# Changing a two-helix binder against a Sphingomonas toxin

Trp18 is the most distinctive residue of this site: a broad, flat aromatic side chain on a target helix. Tyr19 is next to it in sequence, the acidic Asp15 comes shortly before, and Pro26 and Phe30 follow. The target is a toxin from Sphingomonas, and the sequence shown may be only one of its domains.

Target sequence: MKAIVRLPRAIADLDDIWYYIAQDNPDAAFRTVQRISEATARLRDHPFSGPALEETEFRTISAPPYTIYYKVTDRSVLIVRVLHSARDVRRVSFD

The binder is a minibinder of 85 residues, with two helices joined by a short glycine-containing loop.

Starting binder sequence: GEEEEKRLVAAARKAIIPAVKRKLAFVEKAIKRIKRYKRLLEEAAGGSKAKVARLARKLRRFQALKKKLLKRLKQLLKEEAEANQ

The two are predicted to dock like this:
Amino acid sequence: MKAIVRLPRAIADLDDIWYYIAQDNPDAAFRTVQRISEATARLRDHPFSGPALEETEFRTISAPPYTIYYKVTDRSVLIVRVLHSARDVRRVSFD
Amino acid sequence: GEEEEKRLVAAARKAIIPAVKRKLAFVEKAIKRIKRYKRLLEEAAGGSKAKVARLARKLRRFQALKKKLLKRLKQLLKEEAEANQ
């Protein structure tokens, strides 16, 4: 089993999602972040289940309307970004 | 490499407590705004009882959220203190 680690940009992405929703509905904000967390939890046992993002070292899984971008290492699944699925990933930094 | 992963993991660990603190600051501001608006509606002649009730429910939700975030922060600080011993 691999550890799930949210990197600083993914933490900031999740914060932005949380703040956007929480202004009107704080319970929905928690439920959304929890649903994203549940989607990432499946990667502990199935780290390669998400399709590879072409021309990158990253893989993706879906928690609609969000896409979770991650990288697999020997010990960890590193969650690098969590973005709205409509966003143009060619203009997104993964650093 | 392995060294880059170690740096990324360490950076992630260091980001958690500040992120919770920022959420607490946001929730405190939301509580203050809701209390202020609720009081203004209560003081207005003919103020809507339905609007006041909705604001009271929203206030209780943010107060419950504050409680959850405080509990999480206390646990994270405890774990940090134990890790530094």

All structures and effects described here are computed from modelled interfaces; none has been measured in an experiment. Each variant is compared with the parent sequence, meaning the best predicted binder so far.

1. The first variant has glycine in place of Ala12, in helix 1 of the binder. Predicted affinity is essentially unchanged, and the parent sequence stays as it is. Neither sequence gives a modelled pose reliable enough to show contacts. Glycine usually makes a helix more flexible than alanine does, but nothing here shows whether that matters.

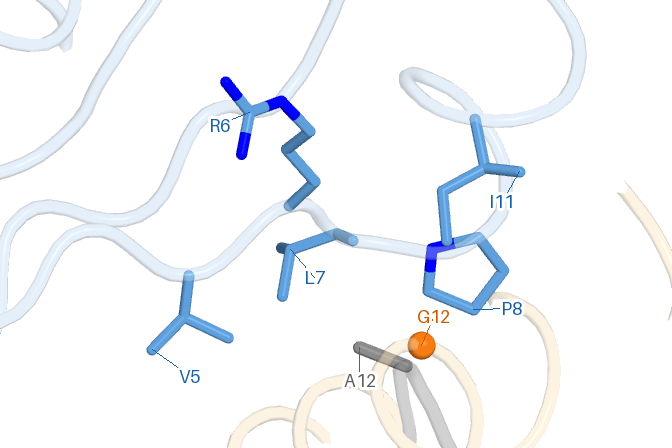
Close-up of glycine in place of Ala12 near target residues Val5, Arg6, Leu7, Pro8 and Ile11, with the old side chain gray, the new one orange and the target blue. Dashes in these pictures mark polar contacts in a single prediction; the text goes by what most predictions agree on, which may be fewer bonds.

2. Two changes in helix 1 come together: methionine in place of Glu5 and glutamate in place of Lys23. This is a poorer predicted binder, so neither change is kept. Again there is no dependable pose before or after. One change removes a negative charge and the other reverses a positive one, which may matter, but no contacts are available to confirm it.

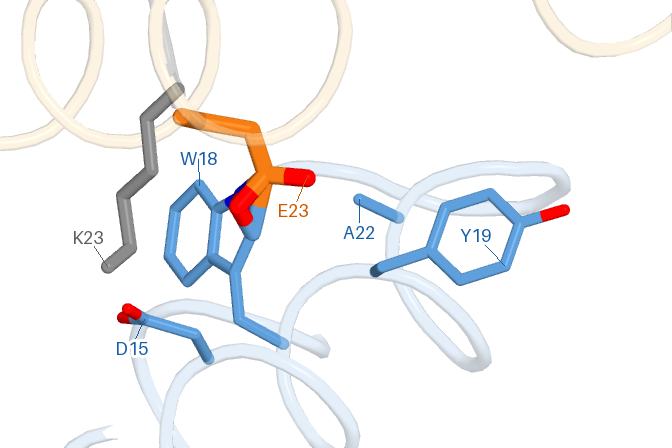
Close-up of glutamate in place of Lys23, with target residues Asp15, Trp18, Tyr19 and Ala22.

3. Here the change is tyrosine in place of Phe26, in helix 1. The model sees no real difference in affinity, and phenylalanine stays in the parent sequence. The two side chains share an aromatic ring, and tyrosine adds a hydroxyl group. With no trustworthy pose for either, the contacts cannot say what that hydroxyl group does.

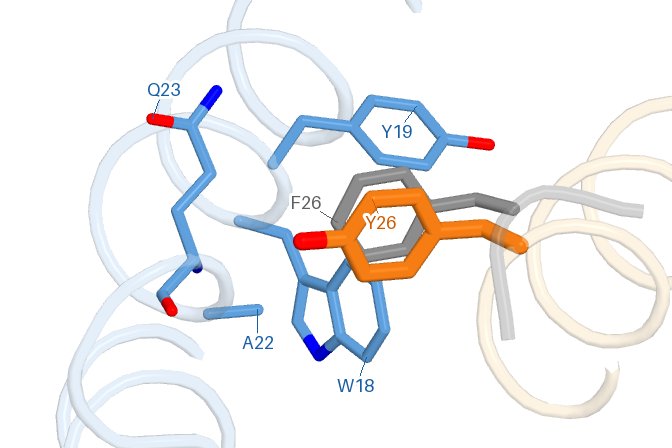
Close-up of tyrosine in place of Phe26, with target residues Trp18, Tyr19, Ala22 and Gln23.

4. This variant combines serine in place of Ala12, in helix 1, with tryptophan in place of Phe62, in helix 2. Predicted affinity increases, and both changes are carried forward. A readable interface now appears. The Ser12 side chain hydrogen-bonds to the backbone of the target's Arg6, while Trp62 rests against Ala22 and Pro26. A polar contact and a large aromatic surface may both help, but the pair cannot be separated.

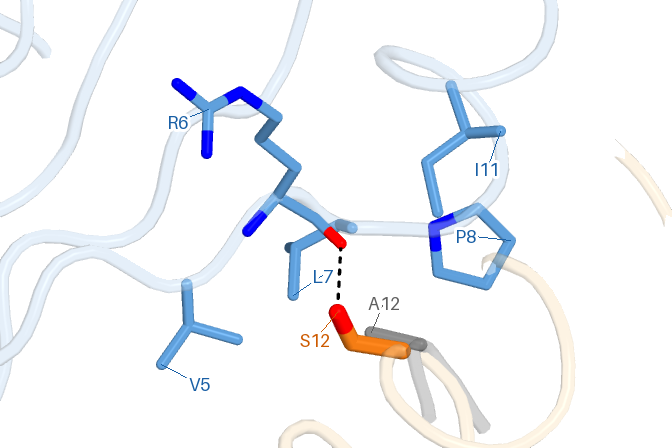
Close-up of serine in place of Ala12, with target residues Val5, Arg6, Leu7, Pro8 and Ile11.

5. Aspartate in place of Glu5 is joined by leucine in place of Ala15, both in helix 1. The result is a better predicted binder, and both changes enter the parent sequence. Glu5 had hydrogen bonds to the target's Thr73 and Ser76; the shorter Asp5 lies against Arg75 instead. Ala15 made only slight contact with Ile11, whereas Leu15 covers Pro8 and Ile11. The larger nonpolar surface of leucine is a likely contributor, though not an isolated one.

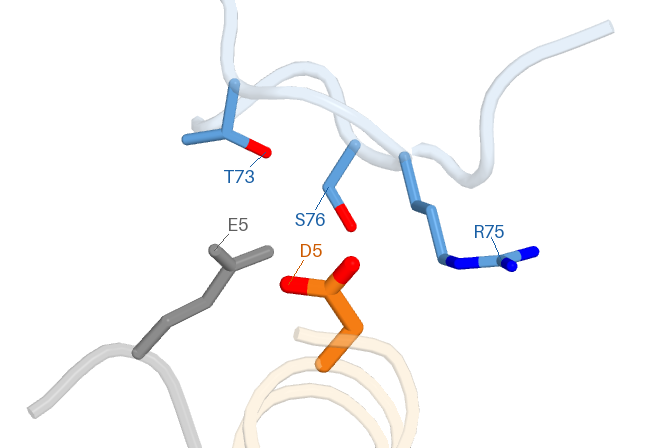
Close-up of aspartate in place of Glu5, the old binder laid onto the new pose, with target residues Thr73, Arg75 and Ser76.

6. Next come tyrosine in place of Glu2 and phenylalanine in place of Arg22, both in helix 1. Predicted affinity decreases sharply, and the parent sequence is retained. In the parent, Glu2 forms a salt bridge with the target's Arg75, and Arg22 forms one with Asp15. The variant has no reliable pose. Both replacements are uncharged, so losing these charge pairs probably contributes.

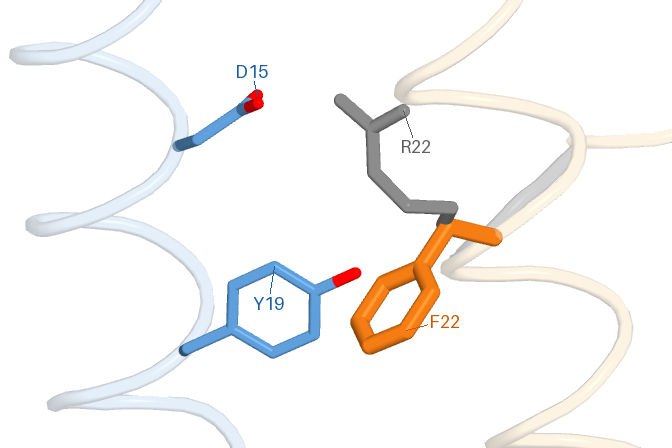
Close-up of phenylalanine in place of Arg22, the variant laid onto the earlier design's pose, with target residues Asp15 and Tyr19.

7. Tyrosine in place of Val9 and lysine in place of Ala19 are both changes in helix 1. This variant is a far poorer predicted binder, and neither change is kept. Val9 had rested against the target's Val5, and Ala19 had lain close to Asp15 and Tyr19. No dependable pose remains. Both new side chains are much larger than the old ones, so crowding is a possible cause.

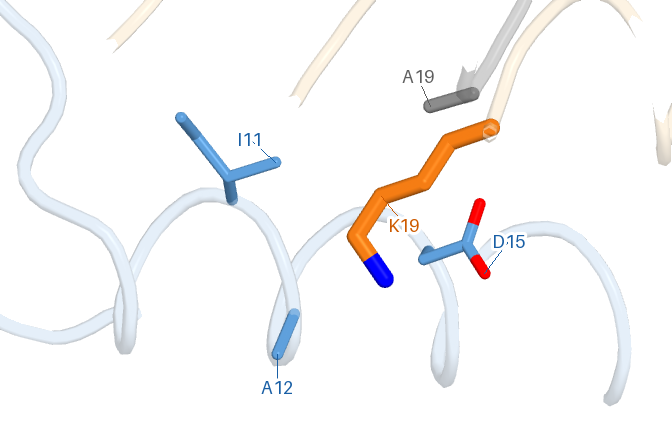
Close-up of lysine in place of Ala19, with target residues Ile11, Ala12 and Asp15.

8. Proline replaces Gly1, in the loop at the start of the chain, and glutamine replaces Leu65, in helix 2. The variant is a poorer predicted binder than the parent sequence, which keeps Gly1 and Leu65. Residue 1 makes only marginal contact either way. Leu65 had covered Trp18, Pro26 and Phe30; Gln65 keeps Phe30 and hydrogen-bonds to Asp27. Putting a polar side chain in a largely nonpolar patch may be costly.

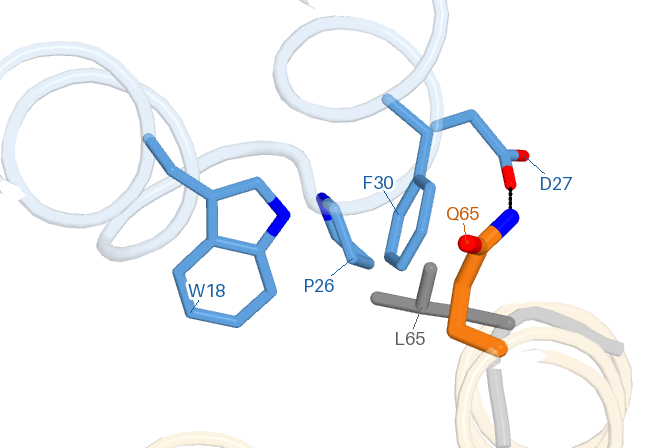
Close-up of glutamine in place of Leu65, with target residues Trp18, Pro26, Asp27 and Phe30.

9. Two neighbors in helix 1 change: alanine in place of Phe26 and proline in place of Val27. Predicted affinity falls by a large margin, and both original residues stay. Phe26 had lain against the target's Trp18 and Tyr19, and Val27 against Trp18. The variant has no reliable pose. Loss of the aromatic ring and the tendency of proline to disrupt helices are both plausible causes, which this pair cannot separate.

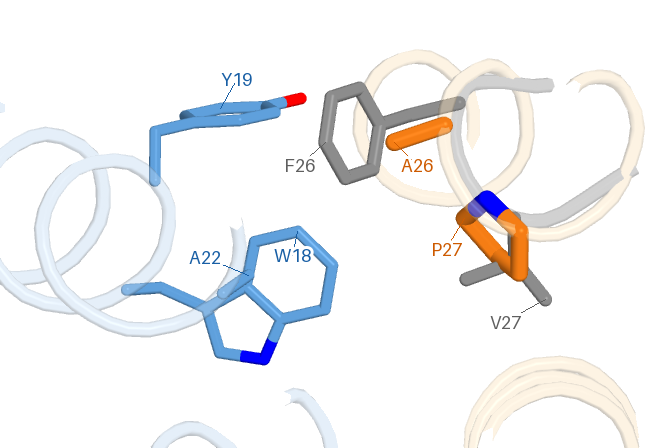
Close-up of alanine in place of Phe26 and proline in place of Val27, the variant laid onto the earlier design's pose, with target residues Trp18, Tyr19 and Ala22.

10. A single change puts serine in place of Ala19, in helix 1. Predicted affinity increases, and Ser19 joins the parent sequence. Ala19 had only grazed the target's Asp15 and Tyr19; Ser19 forms a hydrogen bond with Asp15. A small polar side chain can probably answer the acidic residue without adding much bulk.

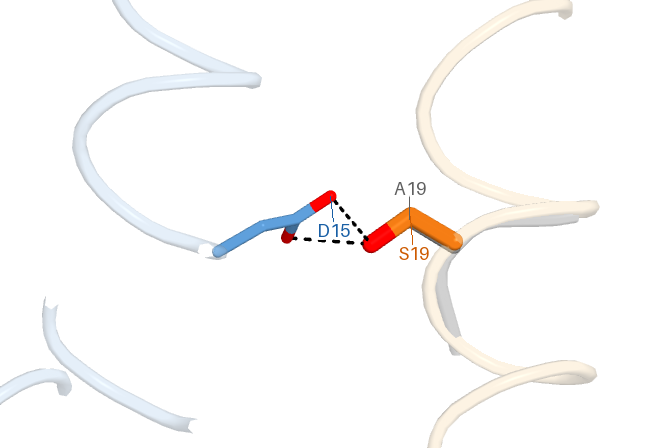
Close-up of serine in place of Ala19, with target residue Asp15.

11. The change here is arginine in place of Lys23, in helix 1. By prediction the two sequences bind about equally well, and lysine stays for now. Both side chains form a salt bridge with the target's Asp15 and contact Trp18, and the backbone at position 23 hydrogen-bonds to Tyr19 in both. The shared positive charge probably explains the similar result.

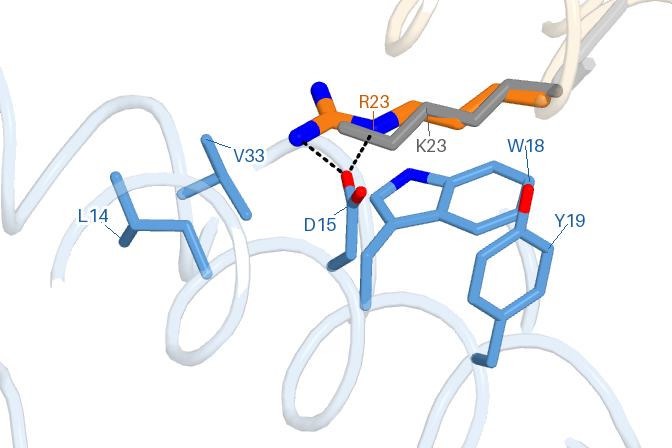
Close-up of arginine in place of Lys23, with target residues Leu14, Asp15, Trp18, Tyr19 and Val33.

12. Glutamine in place of Ser12 is paired with tryptophan in place of Ile16, both in helix 1. This makes a much poorer predicted binder, and the parent sequence is unchanged. The contacts do not explain the drop: Gln12 keeps the hydrogen bond to the backbone of Arg6 and adds contact with Val5 and Arg6, while Trp16 reaches Arg6, Ile11 and Leu14. The added bulk may carry a cost that the contacts do not show.

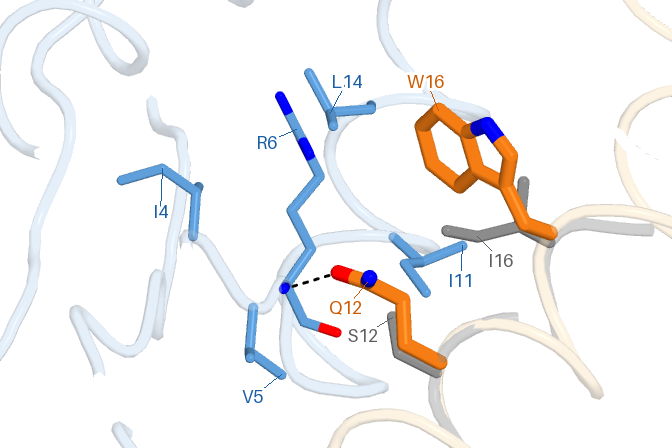
Close-up of glutamine in place of Ser12 and tryptophan in place of Ile16, with target residues Ile4, Val5, Arg6, Ile11 and Leu14.

13. Glutamine takes the place of Ile16, in helix 1, as the only change. It gives a better predicted binder and is carried forward. Ile16 had lain against the target's Ile11. Gln16 keeps that contact and hydrogen-bonds to Arg6, which isoleucine's nonpolar side chain cannot do; this is a likely reason for the gain. In helix 2, Arg61 also now pairs with Asp27 and hydrogen-bonds to Asn25, while Arg72 sits near the like-charged Arg6.

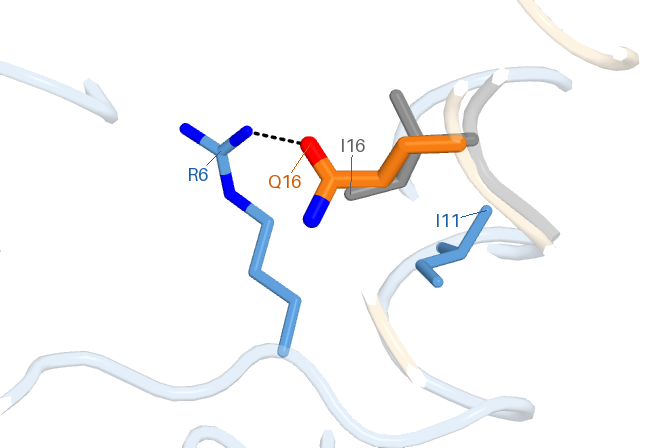
Close-up of glutamine in place of Ile16, with target residues Arg6 and Ile11.

14. In helix 2, methionine stands in place of Trp62. Predicted affinity decreases, and tryptophan is retained. Both side chains touch the target's Pro26, but methionine lacks the broad aromatic surface, which may account for the loss. Nearby contacts shift too: Lys23 no longer lies against Asp15 and Tyr19, and Arg61 loses its hydrogen bond to Asn25.

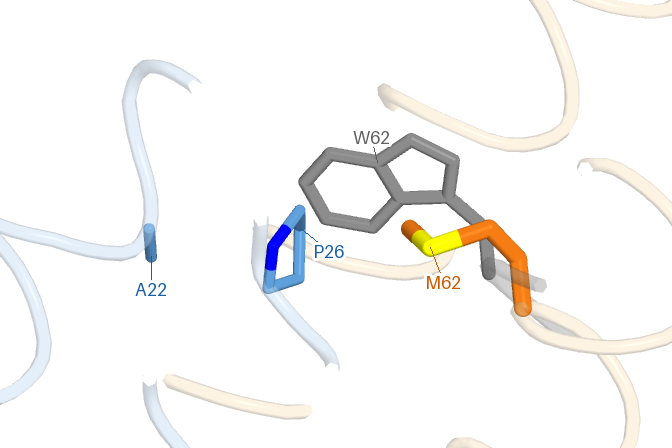
Close-up of methionine in place of Trp62, with target residues Ala22 and Pro26.

15. Two helix 1 changes are combined: glutamate in place of Asp5 and tyrosine in place of Phe26. The pair is a poorer predicted binder, and neither change is kept. Tyr26 touches Trp18 and Tyr19 just as Phe26 does. Asp5 had contacted the target's Arg75, whereas Glu5 turns to Thr73 and Leu78. Losing the attraction between opposite charges at Arg75 may matter, but the two changes are not separated.

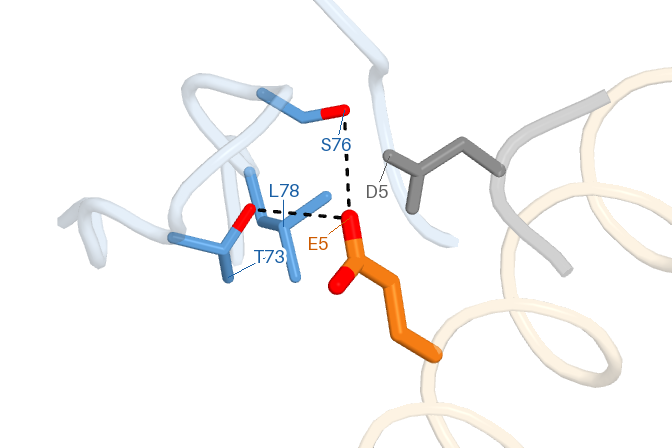
Close-up of glutamate in place of Asp5, the old binder laid onto the new pose, with target residues Thr73, Ser76 and Leu78.

16. Lysine appears in place of Ala30, further along helix 1. The variant is predicted to bind better, and Lys30 is carried forward. Ala30 had no steady contact with the target. The Lys30 side chain hydrogen-bonds to the backbone of Gln23, a polar interaction that alanine's methyl group cannot make and a plausible source of the gain.

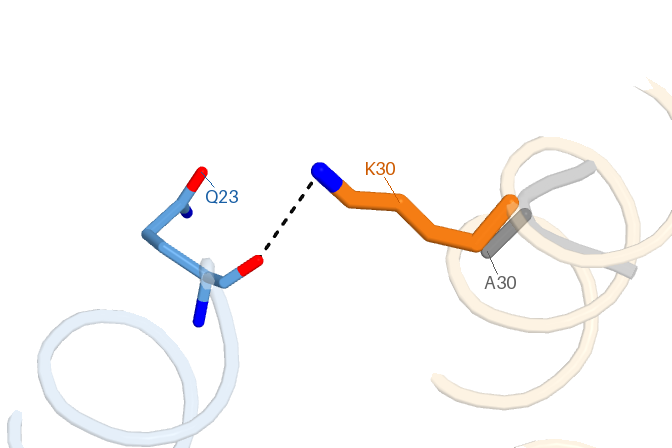
Close-up of lysine in place of Ala30, with target residue Gln23.

17. Four changes arrive together: glutamate in place of Asp5, arginine in place of Lys23 and threonine in place of Val27, all in helix 1, and glutamate in place of Arg72, in helix 2. Predicted affinity increases, and all four are carried forward. Glu5 now forms a salt bridge with the target's Arg75 and touches Ala3. Arg23 keeps its salt bridge with Asp15, Thr27 has only light contact with Trp18, and Glu72 removes the positive charge near Arg6. Better charge matching may help, but no single change can take the credit.

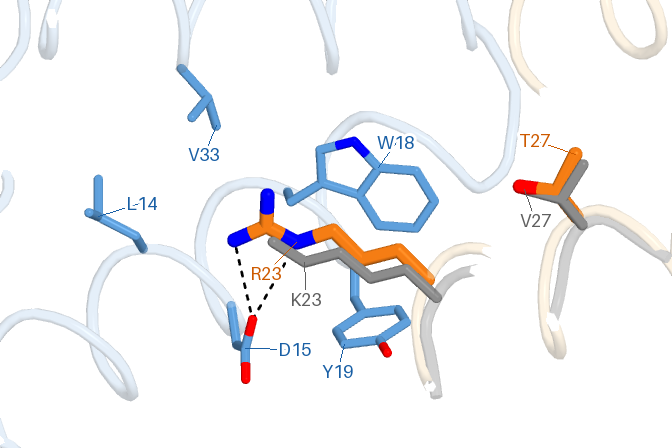
Close-up of arginine in place of Lys23 and threonine in place of Val27, with target residues Leu14, Asp15, Trp18, Tyr19 and Val33.

18. The change is isoleucine in place of Phe26, in helix 1. This is a poorer predicted binder, and phenylalanine stays. Ile26 still touches the target's Trp18 and Tyr19, but the backbone hydrogen bonds from Arg22 and Arg23 to Tyr19 disappear. Isoleucine has no aromatic ring to set against these two aromatic residues, which may be part of the reason.

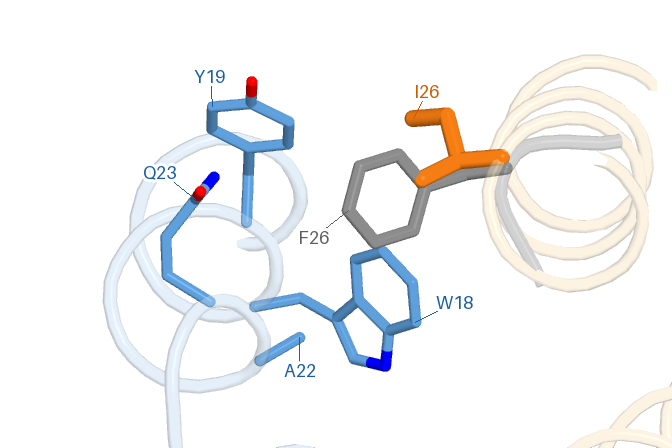
Close-up of isoleucine in place of Phe26, with target residues Trp18, Tyr19, Ala22 and Gln23.

The best predicted binder overall is the four-change variant of paragraph 17, with a far higher predicted affinity than the starting sequence.

Final binder sequence: GEEEEKRLVAASRKLQIPSVKRRLAFTEKKIKRIKRYKRLLEEAAGGSKAKVARLARKLRRWQALKKKLLKELKQLLKEEAEANQ

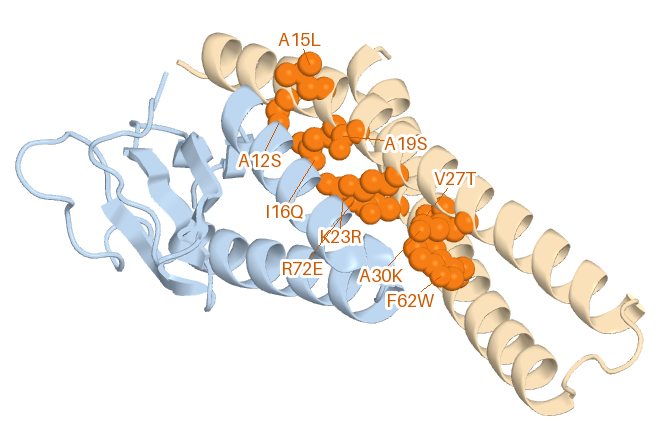
The whole final complex, with the target pale blue, the binder pale orange and the side chains that differ from the start shown as orange spheres.

What this target wants, according to the predictions, is first a nonpolar, largely aromatic cover over Trp18, Tyr19, Ala22, Pro26 and Phe30. Binder position 26 favors phenylalanine: isoleucine alone does worse, alanine fails alongside Pro27, and tyrosine shows no advantage. Position 62 favors tryptophan over methionine. Leucine suits position 65, though glutamine there was only seen together with Pro1. Leu69 and Lys68 also lie against Phe30, but neither was varied.

Second, Asp15 calls for positive or small polar partners. Position 23 accepts lysine or arginine about equally, Arg22 adds a second salt bridge, and serine is favored over alanine at position 19. At the other end of the site, Arg75 is matched by acidic residues at positions 2 and 5, although the choice between aspartate and glutamate at 5 remains unsettled.

Third, the edge near Arg6, Pro8 and Ile11 favors modest side chains: Ser12, Leu15 and Gln16. Only Gln16 was isolated as a gain. Lys30 also helped when added alone, though its hydrogen bond is absent from the final model's main contacts.

The predictions advise against removing the charges that face Asp15 and Arg75, and against shrinking the aromatic residues over Trp18 and Pro26. They also count against bulky side chains at positions 9, 12, 16 and 19 and proline within helix 1, though with less certainty, because those changes were only seen in pairs.